The target was an AsnC family transcriptional regulator from Pseudomonadota.

Target sequence: MLDPAKVGAGLTVFARVWFKTQDAEVTLRFAEAVRRFPEVMECYLTTGECDAVLRIVTADLHSYWRFQADHLTRIPSVLSVKTDVPMETLKRSYELPVR

Starting nanobody, numbered sequentially along its chain: QVQLQESGGGLVQAGGSLRLSCTVSGRASSNGIMGWFRQAAGKGREFVAAMILLTGKTYHTDSVKGRFTISKDSAKNTMYLQMNSLKPEDTAVYYCAHLDLGRPYTPDDPLYNWGQGTQVTVSS

The predicted pose of the binder on its target:
Amino acid sequence: MLDPAKVGAGLTVFARVWFKTQDAEVTLRFAEAVRRFPEVMECYLTTGECDAVLRIVTADLHSYWRFQADHLTRIPSVLSVKTDVPMETLKRSYELPVR
Amino acid sequence: QVQLQESGGGLVQAGGSLRLSCTVSGRASSNGIMGWFRQAAGKGREFVAAMILLTGKTYHTDSVKGRFTISKDSAKNTMYLQMNSLKPEDTAVYYCAHLDLGRPYTPDDPLYNWGQGTQVTVSS
Repeated sequence: MLDPAKVGAGLTVFARVWFKTQDAEVTLRFAEAVRRFPEVMECYLTTGECDAVLRIVTADLHSYWRFQADHLTRIPSVLSVKTDVPMETLKRSYELPVR
Repeated sequence: QVQLQESGGGLVQAGGSLRLSCTVSGRASSNGIMGWFRQAAGKGREFVAAMILLTGKTYHTDSVKGRFTISKDSAKNTMYLQMNSLKPEDTAVYYCAHLDLGRPYTPDDPLYNWGQGTQVTVSS
């Protein structure tokens, strides 16, 4: 199985993002900004404790923190970001459960 | 707040070895990143190595891979940088750094907590 570190990425993290306000214009501006960042592999608006969850891939830890500090937190709609670093991958599947 | 104290720097001949220590005190989250940066005279701080504290996974910049090893002793709240096969270009002030993963960050938050630095000088 491919390990994100072995495919030249080095580090995969999940960022939880809170917006300053909860309106459609904020969501649109955030989406537009995120689409410009090749580091962001996935971005989901969520109903949970935060407003969005991003899967982000960078070369290493320092590269991620520069990205978070210089780019992600600088998106005007963003209030704050919390980073979850995976400890271990317990399961990963790309097959849809049919039946 | 986290307090970081480096030690172990000094003068060493090229090809020699040093072990830097960083003792962590204060209220340190086990959910964090500890690392080493260095700053040569007239240059910016450069990433050297880091460890994710919960997993022990380590990262090294390319120029030190195979020569430097980051490790920790959790019982002593101490992180180490073992530096082997030292070269004159490794001469710099080495800084220990801590980043807390347990809290959100805003644009106004400082990214790292830094130690005071320890000088490493590698002579030809």

All structures and effects described here were computed for the binding interface, not measured.

## Design 1: K57M

The first mutation replaced lysine with methionine at binder position 57, in CDR2, which only grazed target G10. Predicted binding was unchanged, and the starting nanobody remained the running best. M57 made no lasting contact with the target, suggesting that the charge here mattered little.

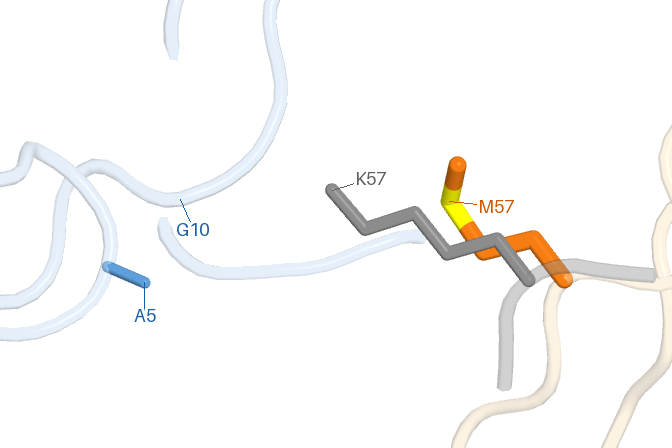
K57M near target A5 and G10, with the old side chain gray, the new one orange and target residues blue. These views use one predicted model apiece and draw its polar contacts as dashes; the description keeps to bonds found in a majority of the models.

## Design 2: P104I

Binder P104, in CDR3, rested against K82 on a target strand. Its mutation to isoleucine was disfavored by the calculation and was dropped. The complex could not be modelled with confidence, but a branched side chain may have been harder to fit beside the strand than the compact proline ring.

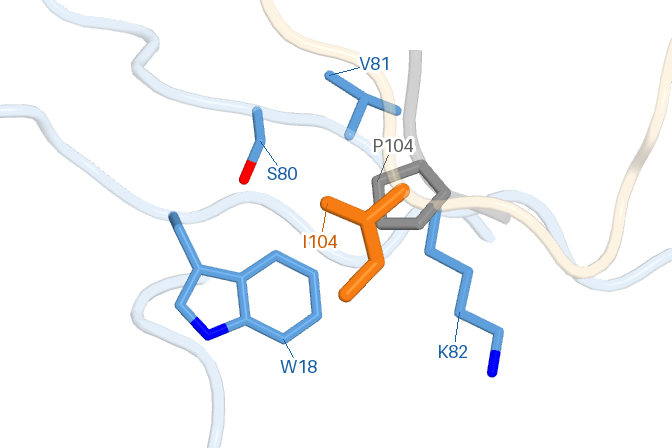
P104I with target W18, S80, V81 and K82.

## Design 3: L111G

L111G removed a CDR3 side chain that lay against W65, on a target helix. The design was predicted to bind worse and was set aside. No reliable binding geometry emerged. Glycine probably gave up useful nonpolar surface and may also have loosened the loop.

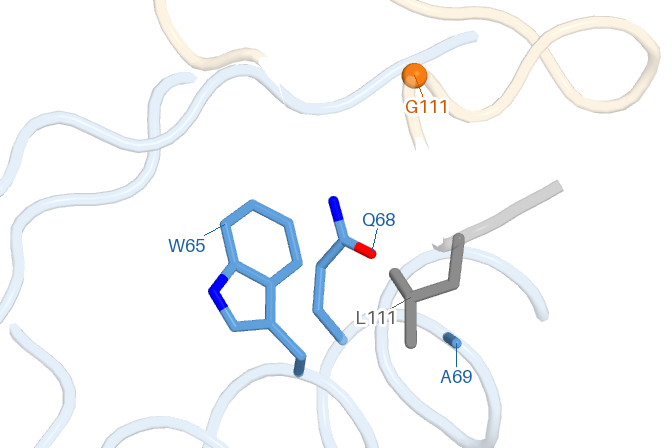
L111G laid onto the earlier design's pose, with target W65, Q68 and A69.

## Design 4: L54G and Y105A

Two binder side chains were cut back together. L54, in CDR2, brushed target M87, while Y105, in CDR3, leaned on target W65 and shared a backbone hydrogen bond with target V81. The pair was predicted to weaken binding, and neither was kept. The nanobody's placement was uncertain, and the effect could not be divided between the mutations.

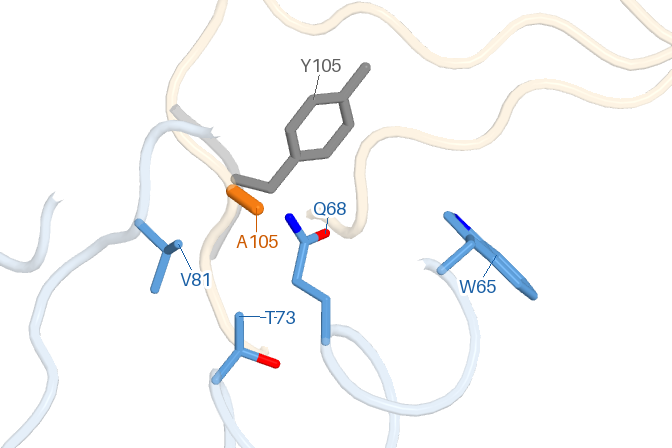
Y105A with target W65, Q68, T73 and V81.

## Design 5: L54G

L54G was next made alone, removing the leucine that skimmed target M87. Predicted binding was reduced, so the starting nanobody stayed the running best. There was no dependable model of the complex, and so faint a contact hardly explained the loss. Glycine may have made CDR2 too flexible.

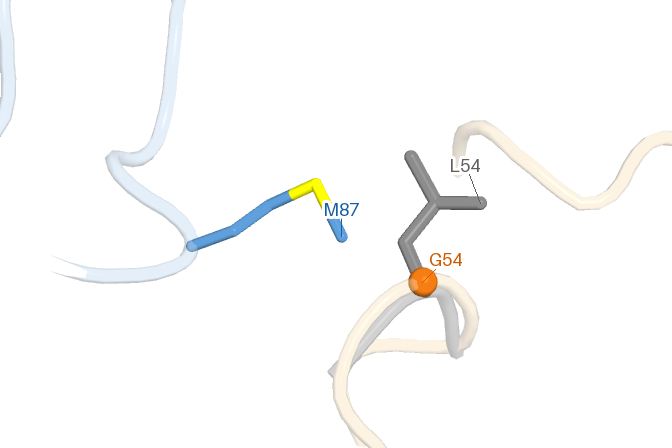
L54G beside target M87.

## Design 6: L99Q

Binder L99, in CDR3, made nonpolar contact with target W65. Its mutation to glutamine was predicted to strengthen binding, and this design became the running best.

Q99 still lay against W65 and now formed hydrogen bonds to both W65 and target Q68. Nearby, binder Y105 gained a hydrogen bond to Q68 and contact with target T73, while binder L101 traded its contact with target V85 for a backbone hydrogen bond to target K82. Glutamine probably suited the site because its methylene groups could cover part of the tryptophan while its amide satisfied polar groups that leucine could not.

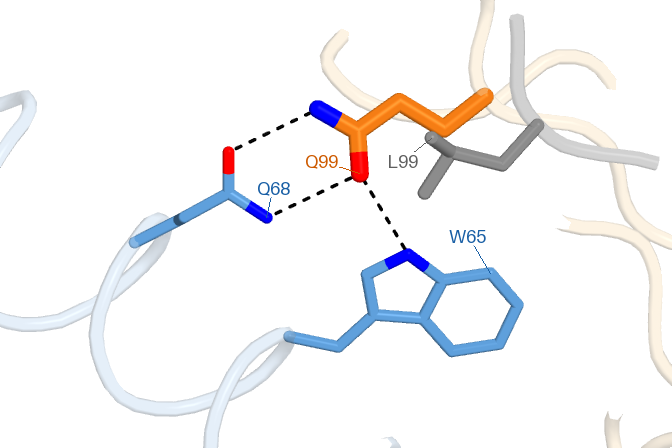
L99Q with target W65 and Q68.

## Design 7: A50V and Y105G

A50V enlarged a CDR2 residue touching target L61. Y105G removed the CDR3 tyrosine that hydrogen-bonded to target Q68 and lay against target T73 and V81, pairing with the V81 backbone. The calculation strongly disfavored the combination, which was discarded. It yielded no trustworthy binding geometry. Crowding at binder position 50, loss of the aromatic ring, or both could have been responsible.

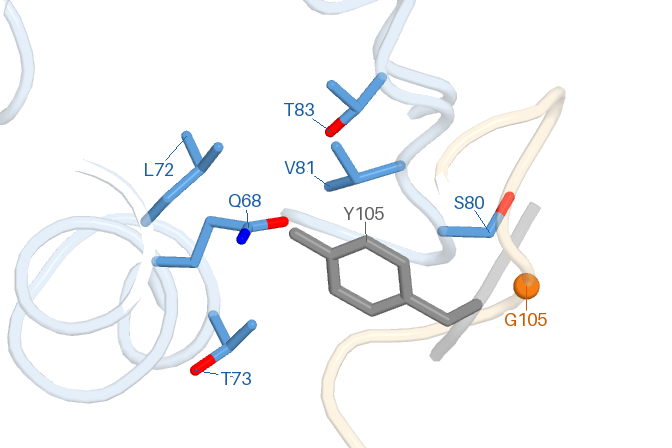
Y105G laid onto the earlier design's pose, with target Q68, L72, T73, S80, V81 and T83.

## Design 8: I52Y

Binder I52, in CDR2, sat against the aliphatic side chains of target L61 and V85. With tyrosine in its place, the nanobody was predicted to bind far worse, and isoleucine was retained. The new contacts could not be established, but a long, rigid ring with a polar tip was probably a poor match for this nonpolar patch.

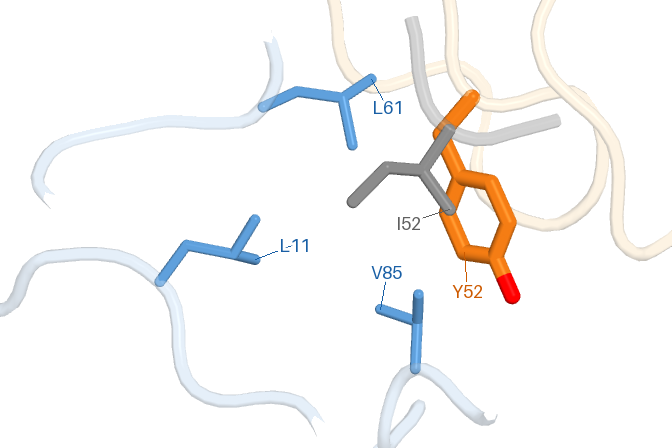
I52Y with target L11, L61 and V85.

## Design 9: L101G

In CDR3, L101 touched target T83 and made a backbone hydrogen bond to target K82. Mutation to glycine was predicted to be very harmful and went no further. The model left the nanobody's position in doubt. Although glycine can form backbone hydrogen bonds, the leucine side chain probably supplied packing and helped hold the loop against the target strand.

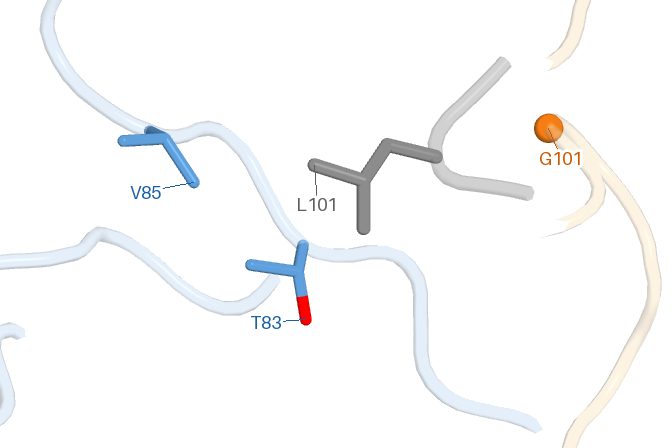
L101G with target T83 and V85.

## Design 10: K57G

Binder K57, which had no persistent target contact in the running best, was reduced to glycine. The mutation was predicted to be harmless, though it brought no gain and was not adopted. G57 likewise stayed clear of the target. Together with K57M, this suggested that the side chain contributed little.

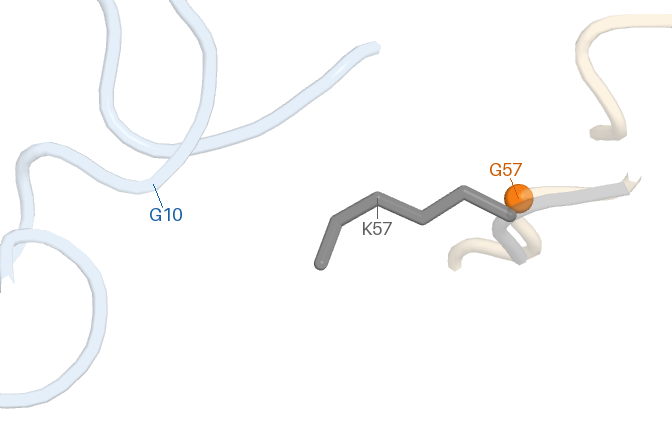
K57G near target G10.

## Design 11: A50Y and P107Y

Tyrosines replaced A50 in CDR2, which touched target L61, and P107 in CDR3, which touched target T73. Predicted binding was reduced, and the running best stood.

Both tyrosines kept those contacts, and Y50 added a hydrogen bond to the L61 backbone. Binder Y112 gained a hydrogen bond to target H62, and binder L101 regained target V85 but lost its backbone bond to target K82. Binder I52 and Y59 also lost contact with target V85 and L61, respectively. The added bulk may have displaced neighboring residues at a net cost, although neither mutation was tested alone.

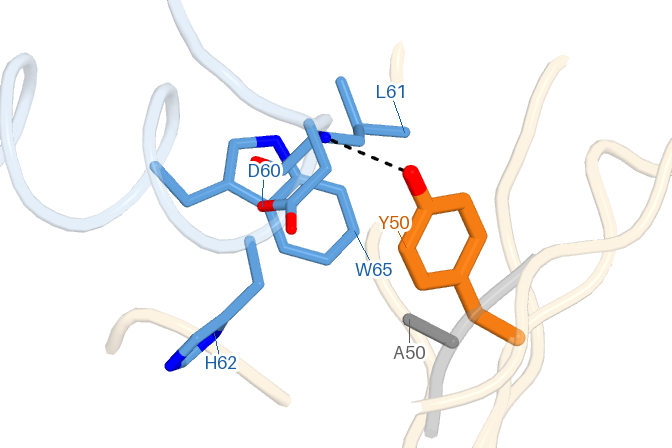
A50Y with target D60, L61, H62 and W65.

## Design 12: Y59N

Binder Y59, in CDR2, lay against target D60 and L61, where a loop runs into a helix. The calculation favored its mutation to asparagine, which joined Q99 in the running best.

N59 preserved both contacts and added hydrogen bonds to the backbone of target L61 and H62. Binder K57 also gained one to the backbone of target G10. Backbone NH groups in the first turn of a helix lack partners within it, so the short asparagine amide probably served as a cap.

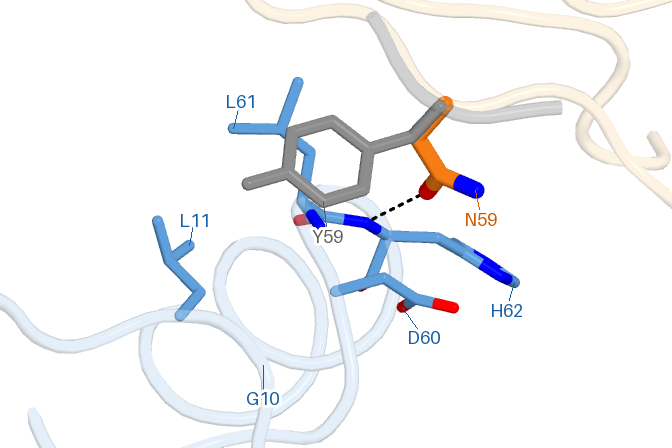
Y59N with target G10, L11, D60, L61 and H62.

## Design 13: Y105W

Y105W enlarged the CDR3 aromatic residue that touched target T73 and V81 and hydrogen-bonded to target Q68 and the V81 backbone. Predicted binding was essentially unchanged, so the running best was not replaced.

W105 kept the T73 and V81 interactions and made a backbone hydrogen bond to target S80, but lacked the bond to Q68. Binder L111 took over from P107 in touching T73, and binder P104 lost contact with target W18. The gains and losses apparently cancelled.

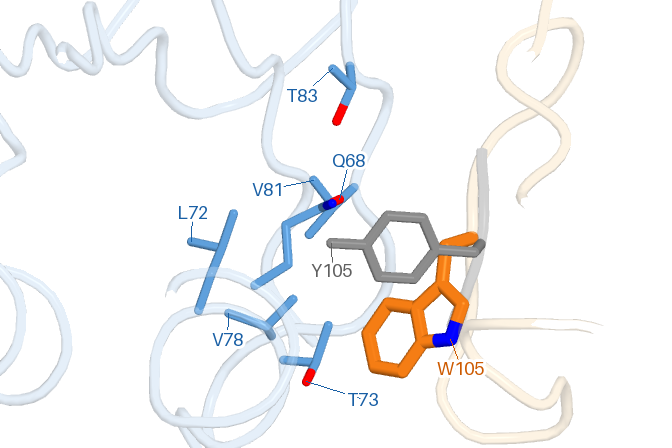
Y105W with target Q68, L72, T73, V78, V81 and T83.

## Design 14: Y105W and Y112I

Y105W, at the position facing target Q68, T73 and V81, was now combined with Y112I. Binder Y112, also in CDR3, had rested on target W65 and hydrogen-bonded to its backbone. The pair was predicted to be helpful, and both mutations entered the running best.

W105 made the same contacts as in the previous design, and I112 touched W65 without the hydrogen bond. Framework F37 gained contact with target H62, while binder P107 left target T73. Since Y105W alone had been neutral, the gain pointed to Y112I, at least alongside W105. The smaller isoleucine may have let the target helix settle better against the framework.

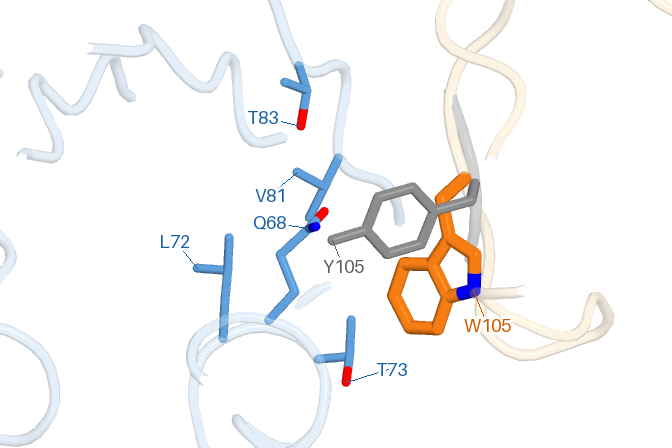
Y105W in the double mutant, with target Q68, L72, T73, V81 and T83.

## Design 15: G35S

Binder G35, in CDR1, made only glancing contact with target W65. Serine at this position was predicted to be harmful and was not kept. S35 did pack against W65, so the added contact did not explain the result. A hydroxyl group may have been costly to bury there, or may have taken space that the tryptophan needed.

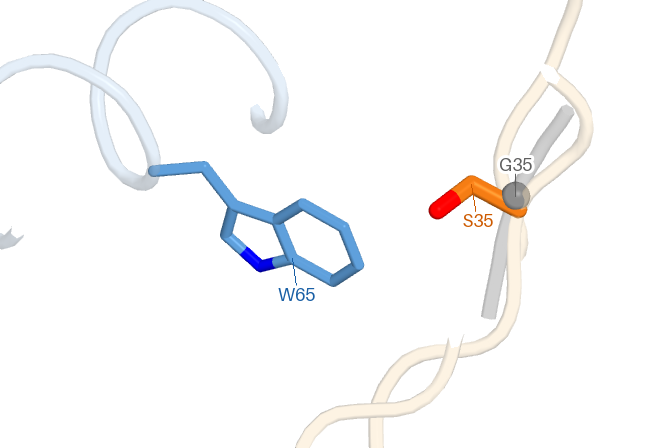
G35S beside target W65.

## Design 16: I33V

I33V trimmed one carbon from a CDR1 side chain that touched target L61 and W65. The nanobody was predicted to bind worse, and I33 stayed. Valine reached the same residues, so any explanation lay in finer detail: it probably filled the nonpolar space between them less completely.

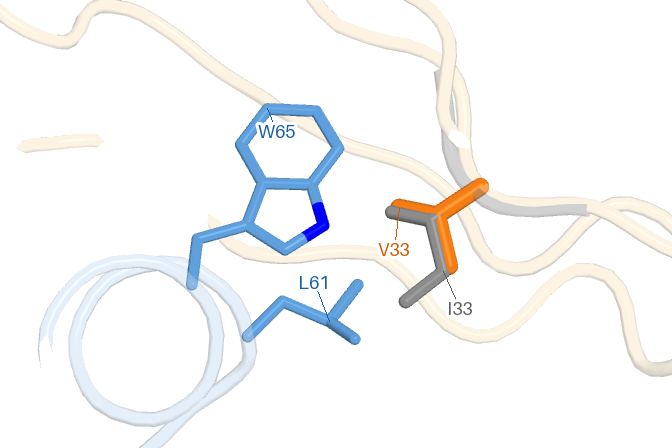
I33V with target L61 and W65.

## Design 17: Q99I

Binder Q99, which lay on target W65 and hydrogen-bonded to both it and target Q68, was changed to isoleucine. Predicted binding was greatly reduced, and glutamine was retained. No bound arrangement could be assigned confidently. Like the original leucine, isoleucine could not supply those hydrogen bonds, and its branching next to the backbone may have added a steric cost.

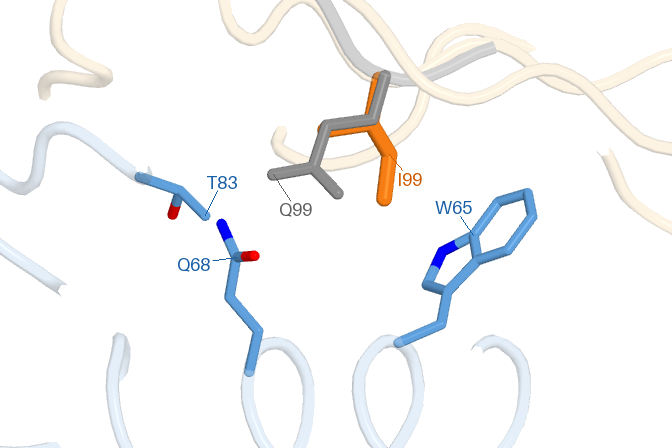
Q99I with target W65, Q68 and T83.

## Design 18: P104G

P104G removed the CDR3 proline ring that rested on target K82. The calculation neither favored nor disfavored it, and the running best kept proline. G104 only skimmed target V81 and K82, and binder L101 lost its backbone hydrogen bond to K82. The ring thus seemed dispensable, suggesting that P104I had suffered from its bulk or shape, albeit in an earlier background.

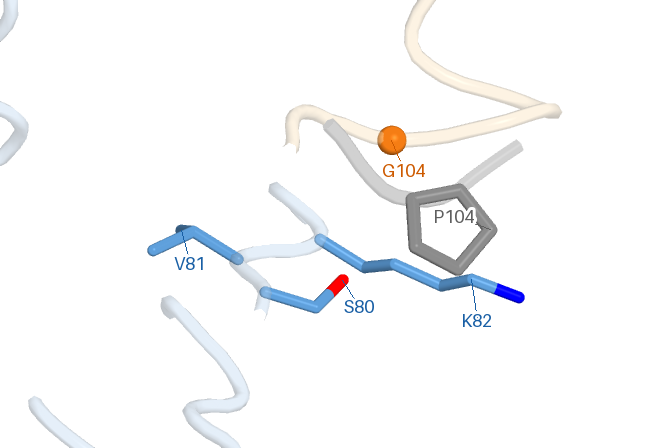
P104G with target S80, V81 and K82.

## Design 19: P107A

Binder P107, in CDR3, by now made only marginal contact with target V78 and L79. With alanine there, predicted binding was improved, and the design became the running best.

A107 formed a backbone-to-backbone hydrogen bond with L79. Binder W105 gained packing against target S80, while framework F37 lost contact with target H62. Proline lacks a backbone NH and restricts the chain's conformation, so alanine probably allowed CDR3 to pair further along the target strand.

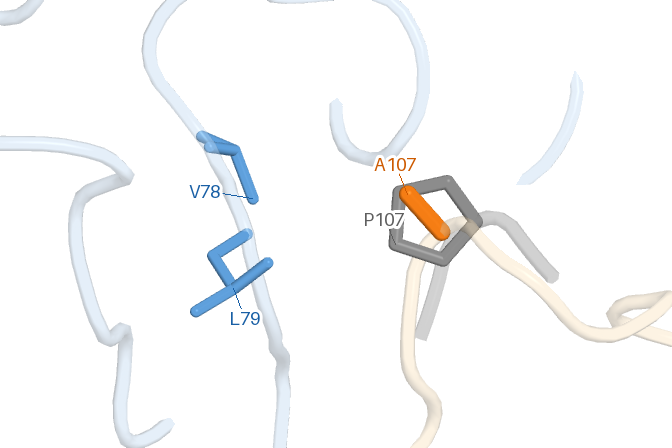
P107A with target V78 and L79.

## The final design

Design 19 was the best overall. It carried Y59N, L99Q, Y105W, P107A and Y112I, had a confidently modelled interface, and was predicted to bind far better than the starting nanobody.

Final sequence: QVQLQESGGGLVQAGGSLRLSCTVSGRASSNGIMGWFRQAAGKGREFVAAMILLTGKTNHTDSVKGRFTISKDSAKNTMYLQMNSLKPEDTAVYYCAHQDLGRPWTADDPLINWGQGTQVTVSS

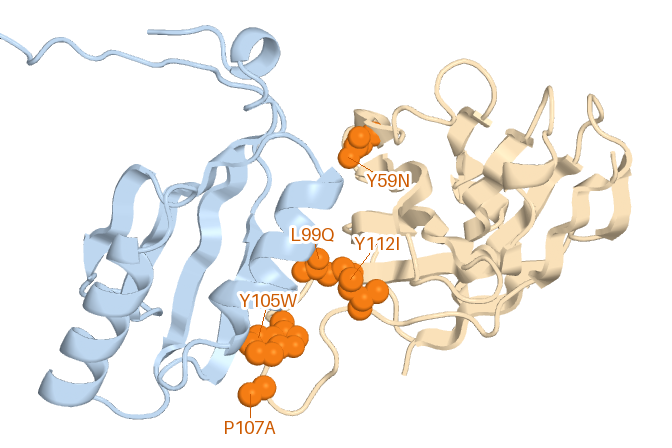
The whole final complex, with the target pale blue, the binder pale orange and side chains that differ from the start as orange spheres.

## What this target wants from a binder

On the target's helical surface, the predictions favored closely fitted nonpolar packing around L61 and W65. Binder I33 touched both, A50 and I52 met L61, and F37, A97 and I112 met W65. Alongside, binder F47 lay against target H62, and binder L111 against target Q68 and A69. Size appeared to matter in both directions, since isoleucine was favored over valine at binder position 33, and over tyrosine at 52 and, with W105 present, at 112.

Where that surface offered polar partners, the calculation preferred amides that added hydrogen bonds while preserving packing. Binder Q99 did so with target W65 and Q68, and binder N59 with the backbone of target L61 and H62.

Along the target strand from L79 to T83, the favored designs made backbone hydrogen bonds through CDR3. In the final binder these came from leucine at 101, a large aromatic residue at 105, where tyrosine and tryptophan fared alike, and alanine in place of proline at 107.

The predictions argued against glycine at binder positions 54, 101 and 111, serine in place of G35, an aliphatic residue at 99 and isoleucine at 104. Glycine was tolerated at 104, and both methionine and glycine at 57. Added contact alone did not ensure better predicted binding, which seemed to depend on side chains that fitted the available space and polar groups that found partners.